Designing a nanobody against a winged helix protein

The target is a bacterial winged helix DNA-binding domain-containing protein. The site consists mainly of a strand and the loop that follows it.

Target sequence: MADNPTNTTPGRQPPPPAASFPAELDRLIHERIRLGIVSALAAAGRLSFNDLKALLGTSDGNLSVHARKLEEAGYLTTFKSFDDRTPRTEYELTPSGRDALSTYLDQMEQIIRLARPS

Starting nanobody, numbered sequentially rather than by an antibody scheme: QVQLVESGGGLVQAGGSLRLSCAASRRTFVIEQMAWFRQAPGKEREFVAKIQWAGGSTTYGDSVKGRFTISRDKGKNTVYLQMDSLKPEDTAVYYCAAAVQETRGGILYSDIYWGQGTQVTVSS

This is the structural model for those sequences.
Amino acid sequence: MADNPTNTTPGRQPPPPAASFPAELDRLIHERIRLGIVSALAAAGRLSFNDLKALLGTSDGNLSVHARKLEEAGYLTTFKSFDDRTPRTEYELTPSGRDALSTYLDQMEQIIRLARPS
Amino acid sequence: QVQLVESGGGLVQAGGSLRLSCAASRRTFVIEQMAWFRQAPGKEREFVAKIQWAGGSTTYGDSVKGRFTISRDKGKNTVYLQMDSLKPEDTAVYYCAAAVQETRGGILYSDIYWGQGTQVTVSS
């Protein structure tokens, strides 16, 4: 007896060609807190640990772990100083970090266009 | 790698004076600030004084203001702490610290380095 006659559904689009898919997203940037860190620094230039913590709504420990991962990858640089009477840490994107974010955002835009054709 | 070597600690009677020194090793770095901190037994580390390396501006902790003077010799990469009118409450391990600008793989960063500490004991 016949197979399901509705297996061929009208309006189903074929999968996009492999050549139109972006390259693998940067695993370091594709994480909620780390994307937040690099995006905030791209916009503001230099931000303190406390600025980032407040902007991202995260804990000291969580921010510290994620900032260190970005720093170890060469995406952030740190500036430590004495602010009044206590040590203070500030962050900036390196040129490598700015390039990685730019590439990530270009790839994300491609993914969005694939998911929402106009 | 920055190494900080303190000297000049010791035992002194109340009302006396001591002068601490801290020399920073020279490599590919720029000193931005140097500071003194101290820690008495059972207490948290306390800010004593700092100096901005280029301009020479200074900041002091409230308990030492007027009695201690921080200064530097830029040619020797050395910071000093002149401690006058010493009190038993000044008894502590005194730590030198430096905020230095460095380059790693062409990228500018700065970090804080700490000395090993030098004991100052003020007898009553």

The nanobody's CDR3 runs along the target strand from Thr77 to Ser81, while several binder side chains surround target Phe82. All structures here are computed, and each effect on binding reflects a prediction about the interface rather than a measurement. Each step alters the best binder so far, called the parent sequence.

What does Tyr109Asn do, given that the tyrosine only grazes target Thr77, Thr78 and Phe79? Predicted affinity is lower, so tyrosine stays. No reliable binding pose emerges, and such faint contacts do not explain the loss.

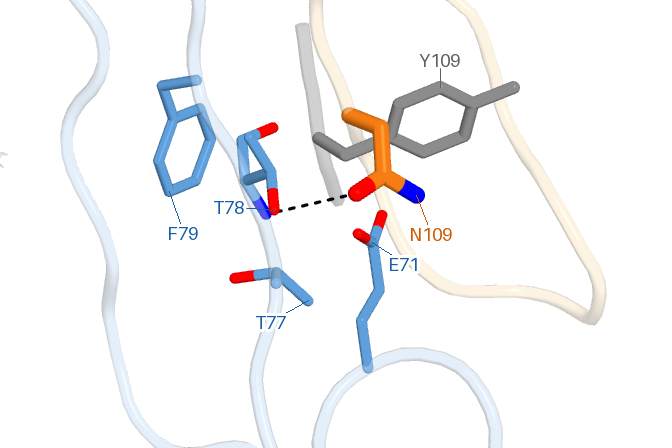
Tyr109Asn beside target Glu71, Thr77, Thr78 and Phe79, with the old side chain gray, the new one orange and target residues blue. Here and below, any dashes link polar atoms that lie close in one sampled model; a bond that most other predictions lack is treated as absent in the text.

How does Glu32Arg+Ala35Glu fare, when the glutamate hardly reaches target Lys80 and the alanine rests against target Phe82? The pair is predicted to destabilize the complex greatly and is dropped. The pose is uncertain. Burying a charge beside a phenyl ring is probably costly, though neither substitution is tested alone.

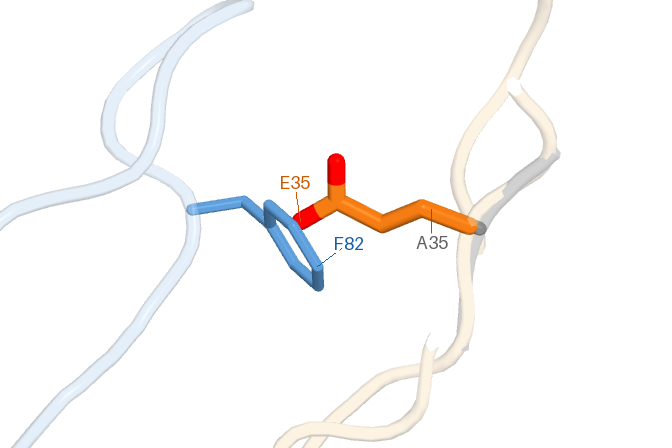
Ala35Glu, overlaid on the parent's pose, beside target Phe82.

Binder Ser110 pairs its backbone with target Thr78 and Lys80, lies against Phe79 and makes a further hydrogen bond to the Lys80 backbone. What follows from Ser110Val? The modelled interaction gets stronger, and valine enters the parent sequence. The backbone pairing and Phe79 contact persist. Binder Gln33 gains a hydrogen bond to target Asp83, and binder Lys50 trades its bond to the target's Asp84 backbone for a salt bridge with Asp83. Valine's branched side chain favors a strand conformation, which may steady the pairing.

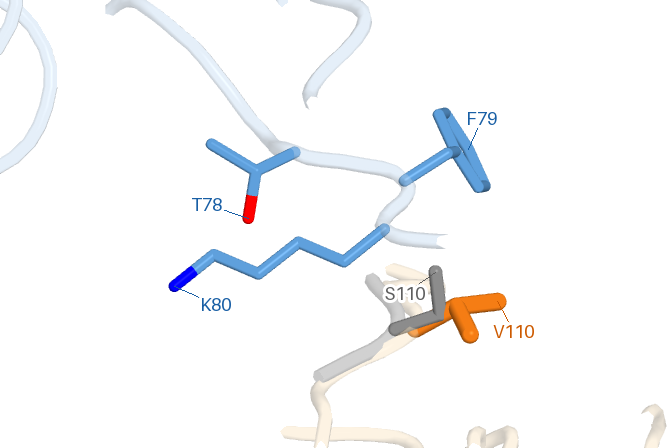
Ser110Val with target Thr78, Phe79 and Lys80.

What about Asp111Gln, where the aspartate forms a salt bridge with target Lys80? The predicted effect is negative, and aspartate is retained. Glutamine scarcely meets the lysine, suggesting that the charge holds this contact together.

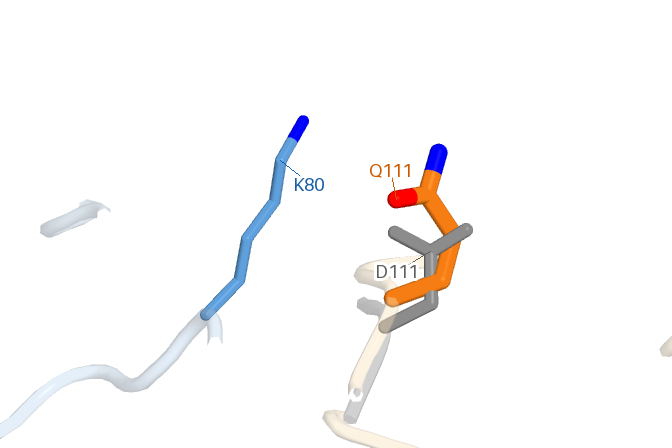
Asp111Gln with target Lys80.

Binder Gln33 lies against target Phe82 and hydrogen-bonds to its backbone and to Asp83. What happens with Gln33Met+Asp111Glu, which also lengthens the acid paired with target Lys80? Predicted affinity is far lower, and both are discarded. The binder cannot be placed reliably. Methionine lacks glutamine's hydrogen-bonding amide and glutamate may misplace the charge, so either could be responsible.

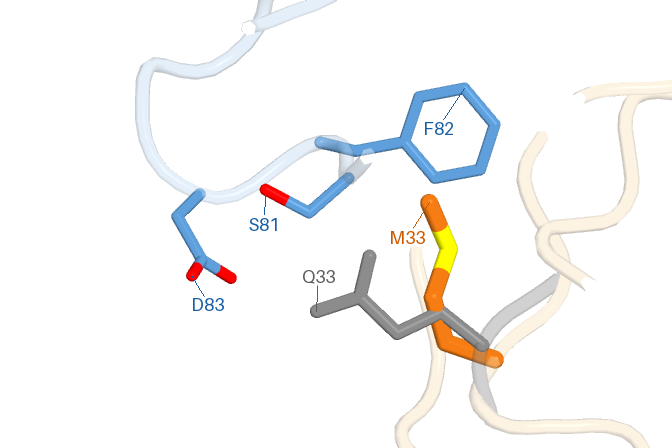
Gln33Met, overlaid on the parent's pose, near target Ser81, Phe82 and Asp83.

Binder Lys50 touches target Phe82, bonds to its backbone and pairs with Asp83. How does Lys50Leu compare? It is predicted to be neutral, and lysine stays. Leucine sits against target Phe82 and Asp84, and binder Trp114 reaches Phe82. The lysine's polar links disappear, as do other binder contacts with target Asp83, Arg85 and Pro87. New packing may offset these losses.

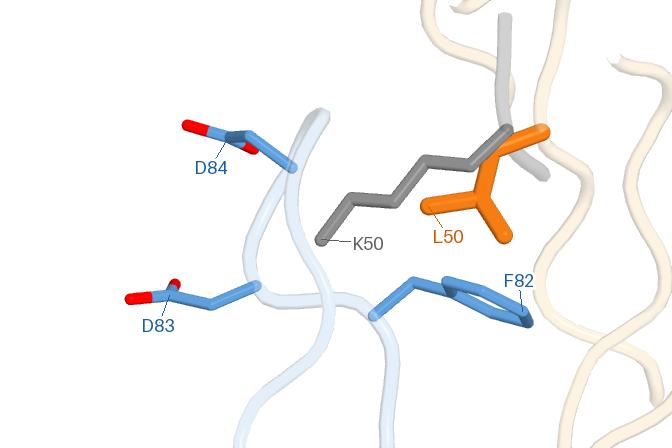
Lys50Leu with target Phe82, Asp83 and Asp84.

What if Tyr109Gly removes the side chain that brushes target Thr77, Thr78 and Phe79? Predicted affinity is about the same, and the parent sequence stands. Glycine meets those residues just as lightly. The ring seems dispensable, so the earlier loss probably reflects something particular to asparagine.

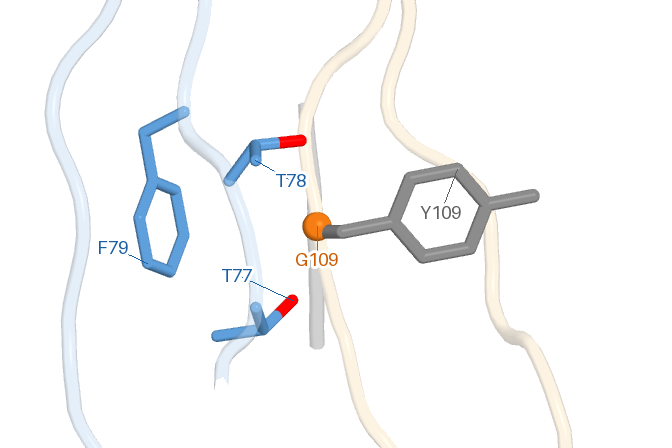
Tyr109Gly with target Thr77, Thr78 and Phe79.

Where does Lys50Tyr+Val110Pro lead, replacing both the lysine at target Phe82 and Asp83 and the valine paired with the target strand? This step is predicted to be deleterious and is not kept. Tyrosine touches target Phe82 and Asp83 without the polar links, while proline touches target Thr78 and Lys80 without backbone pairing. Binder Ile107 and Leu108 also lose their hold on target Thr77, and Ile107 leaves Thr94. Proline has no amide hydrogen to donate, which plausibly loosens the strand, although tyrosine may contribute.

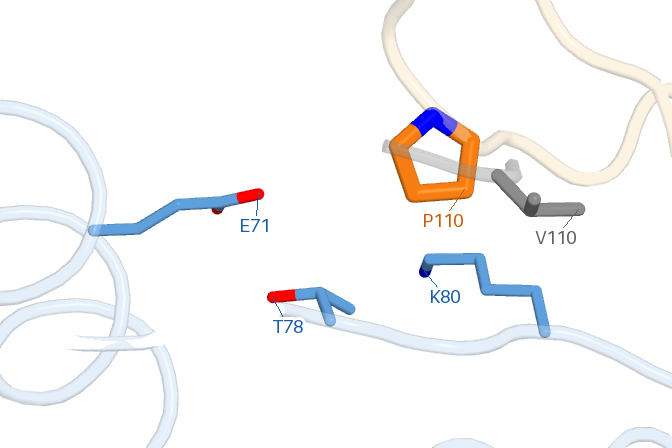
Val110Pro, with the parent overlaid on the new pose, near target Glu71, Thr78 and Lys80.

Binder Ala99 now just skims target Lys80, Ser81 and Phe82, while binder Ile107 leans on target Thr77 and Thr94. What comes of Ala99Pro+Ile107Asp? The modelled interaction gets much weaker, so neither is adopted. Without a dependable pose the cause is unclear: proline might distort the base of CDR3, or aspartate might sacrifice packing.

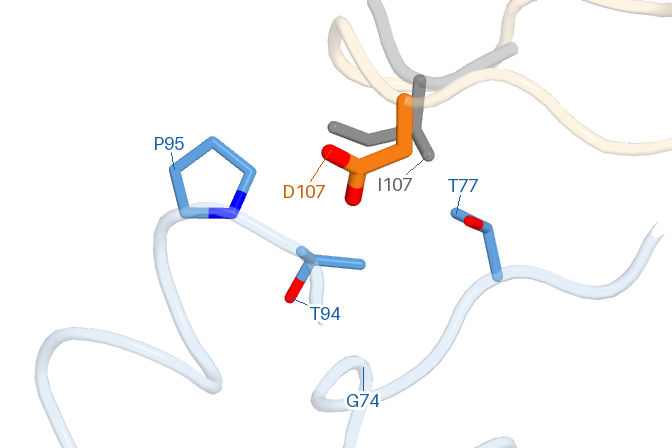
Ile107Asp with target Gly74, Thr77, Thr94 and Pro95.

And Thr59Asp, at a threonine that makes only glancing contact with target Arg85? It is predicted to stabilize the complex and is carried forward. Aspartate forms a salt bridge with the arginine, and binder Lys65 no longer sits close to that like charge. Better charge matching is the likely reason.

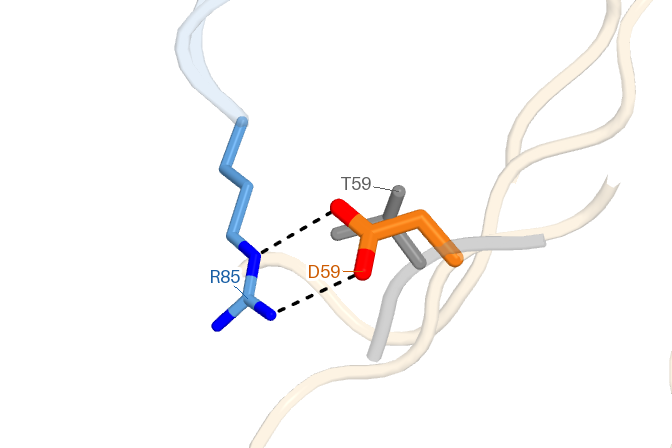
Thr59Asp with target Arg85.

Binder Ile112 nestles among target Lys80, Phe82 and Pro87. What should we expect of Ile112Trp? The predicted effect is strongly negative, and isoleucine remains. No trustworthy pose is found, perhaps because the indole ring is too large for this space.

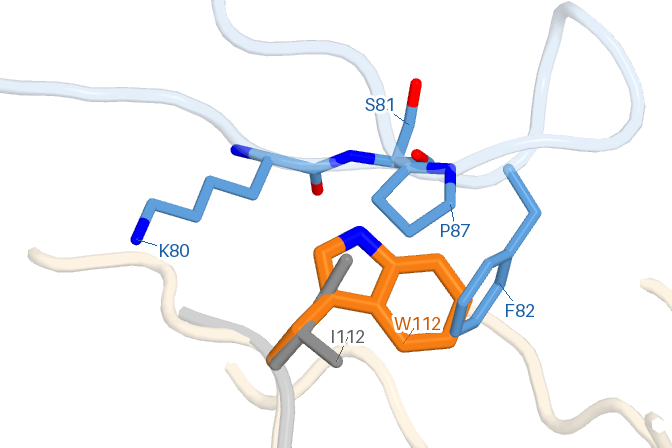
Ile112Trp, overlaid on the parent's pose, among target Lys80, Ser81, Phe82 and Pro87.

How about Ala35Pro+Ile107Asp, with the alanine against target Phe82 and the isoleucine against target Thr77 and Thr94? The pair is predicted to be highly deleterious and is set aside. Proline still meets Phe82, but aspartate finds no lasting partner. Binder Lys50 loses its packing with target Phe82 and its salt bridge to Asp83, and binder Asp62 loses its bridge to target Arg85. Ile107Asp recurs in large predicted losses, but always with a proline that could be to blame.

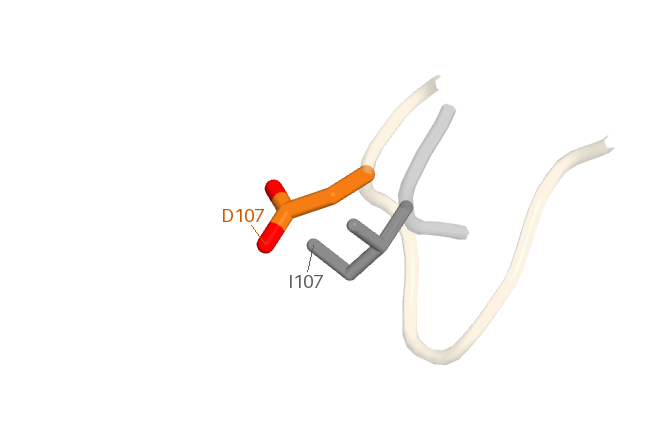
Ile107Asp, with the parent overlaid on the new pose and no target residues drawn.

Valine at binder position 110 pairs with target Thr78 and Lys80 and rests on Phe79. What does Val110Ile bring? The modelled interaction is essentially unchanged, so valine is kept. Isoleucine makes the same contacts, consistent with either branched side chain suiting a strand.

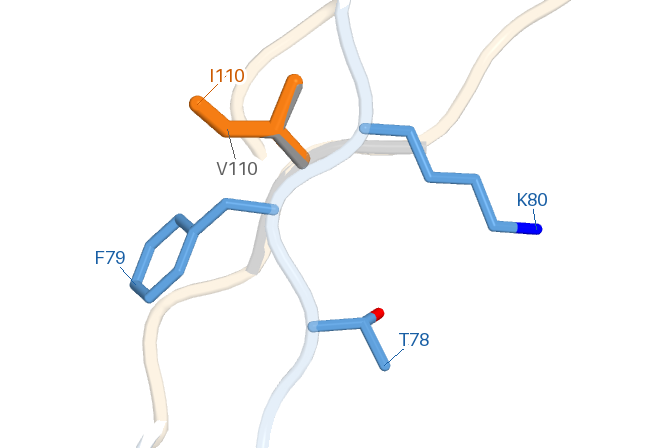
Val110Ile with target Thr78, Phe79 and Lys80.

What results from Ile107Asn+Tyr109Gly, replacing the isoleucine on target Thr77 and Thr94 and the tyrosine that grazes the target strand? Predicted affinity is higher, and both join the parent sequence. Asparagine keeps the Thr94 contact and hydrogen-bonds to the backbone of target Gly74, while glycine remains peripheral. Binder Asp59 settles against target Arg85, and binder Arg104 against target Glu71, though near the target's like-charged Arg68. Binder Leu108 loses its backbone bond to target Thr77. Since Tyr109Gly alone looks neutral in an earlier parent, asparagine's new bond is a plausible cause, but the two may cooperate.

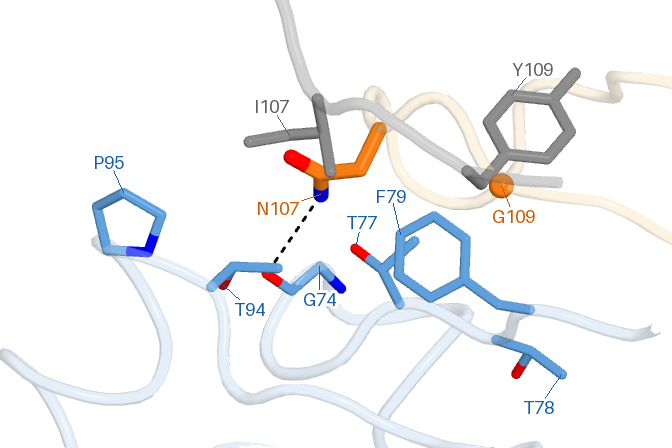
Ile107Asn+Tyr109Gly with target Gly74, Thr77, Thr78, Phe79, Thr94 and Pro95.

Binder Asp59 pairs with target Arg85, and binder Ala97 touches target Phe82. What does enlarging both through Asp59Glu+Ala97Ile do? It is predicted to destabilize the complex severely, and the parent sequence stands. The pose is unresolved. Isoleucine may crowd the phenyl ring, or the longer acid may fit the arginine poorly.

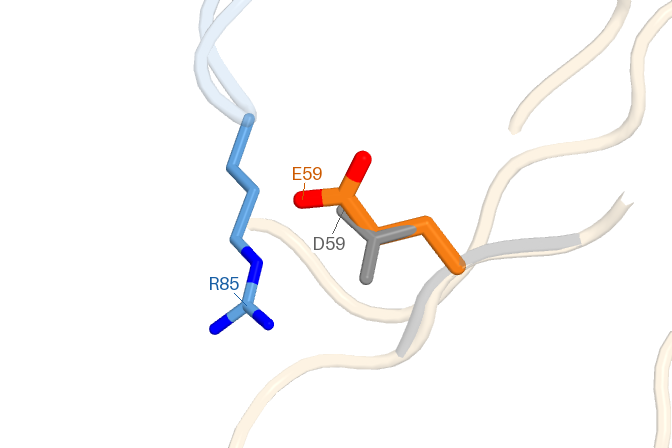
Asp59Glu, overlaid on the parent's pose, beside target Arg85.

The best design overall carries Thr59Asp+Ile107Asn+Tyr109Gly+Ser110Val. Its interface is modelled with confidence and is predicted to be far more favorable than the starting one.

Final sequence: QVQLVESGGGLVQAGGSLRLSCAASRRTFVIEQMAWFRQAPGKEREFVAKIQWAGGSTDYGDSVKGRFTISRDKGKNTVYLQMDSLKPEDTAVYYCAAAVQETRGGNLGVDIYWGQGTQVTVSS

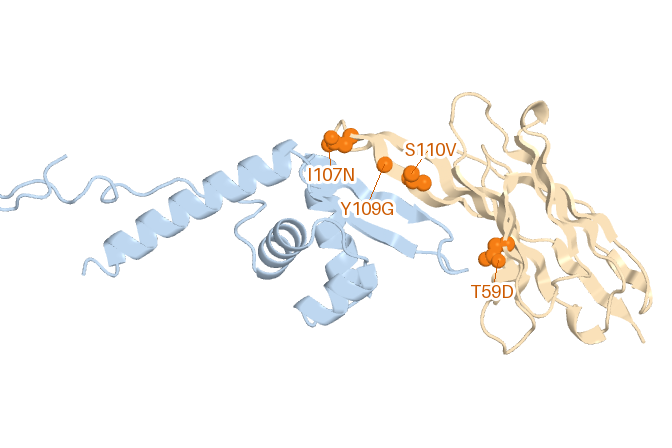
The final complex, with the target pale blue, the binder pale orange and side chains that differ from the start as orange spheres.

What, then, does this target want? The predictions favor a snug pocket for target Phe82, lined by the binder's small Ala35, Ala97 and Ala99, hydrophobic Phe37 and Ile112, and polar Gln33 and Lys50, though leucine is tolerated at 50. They favor valine or isoleucine at binder position 110 for pairing with the target strand, and aspartates facing the target's positive charges: binder 111 for Lys80, and 59 and 62 for Arg85. Asparagine at binder 107, together with glycine at 109, suits the edge of the site.

In the binder, the predictions argue against tryptophan at 112, asparagine at 109 and loss of the charge at 111. Less certainly, since these come in pairs, they disfavor larger or charged replacements for the pocket alanines, aspartate at 107, and proline in the pocket or the pairing strand.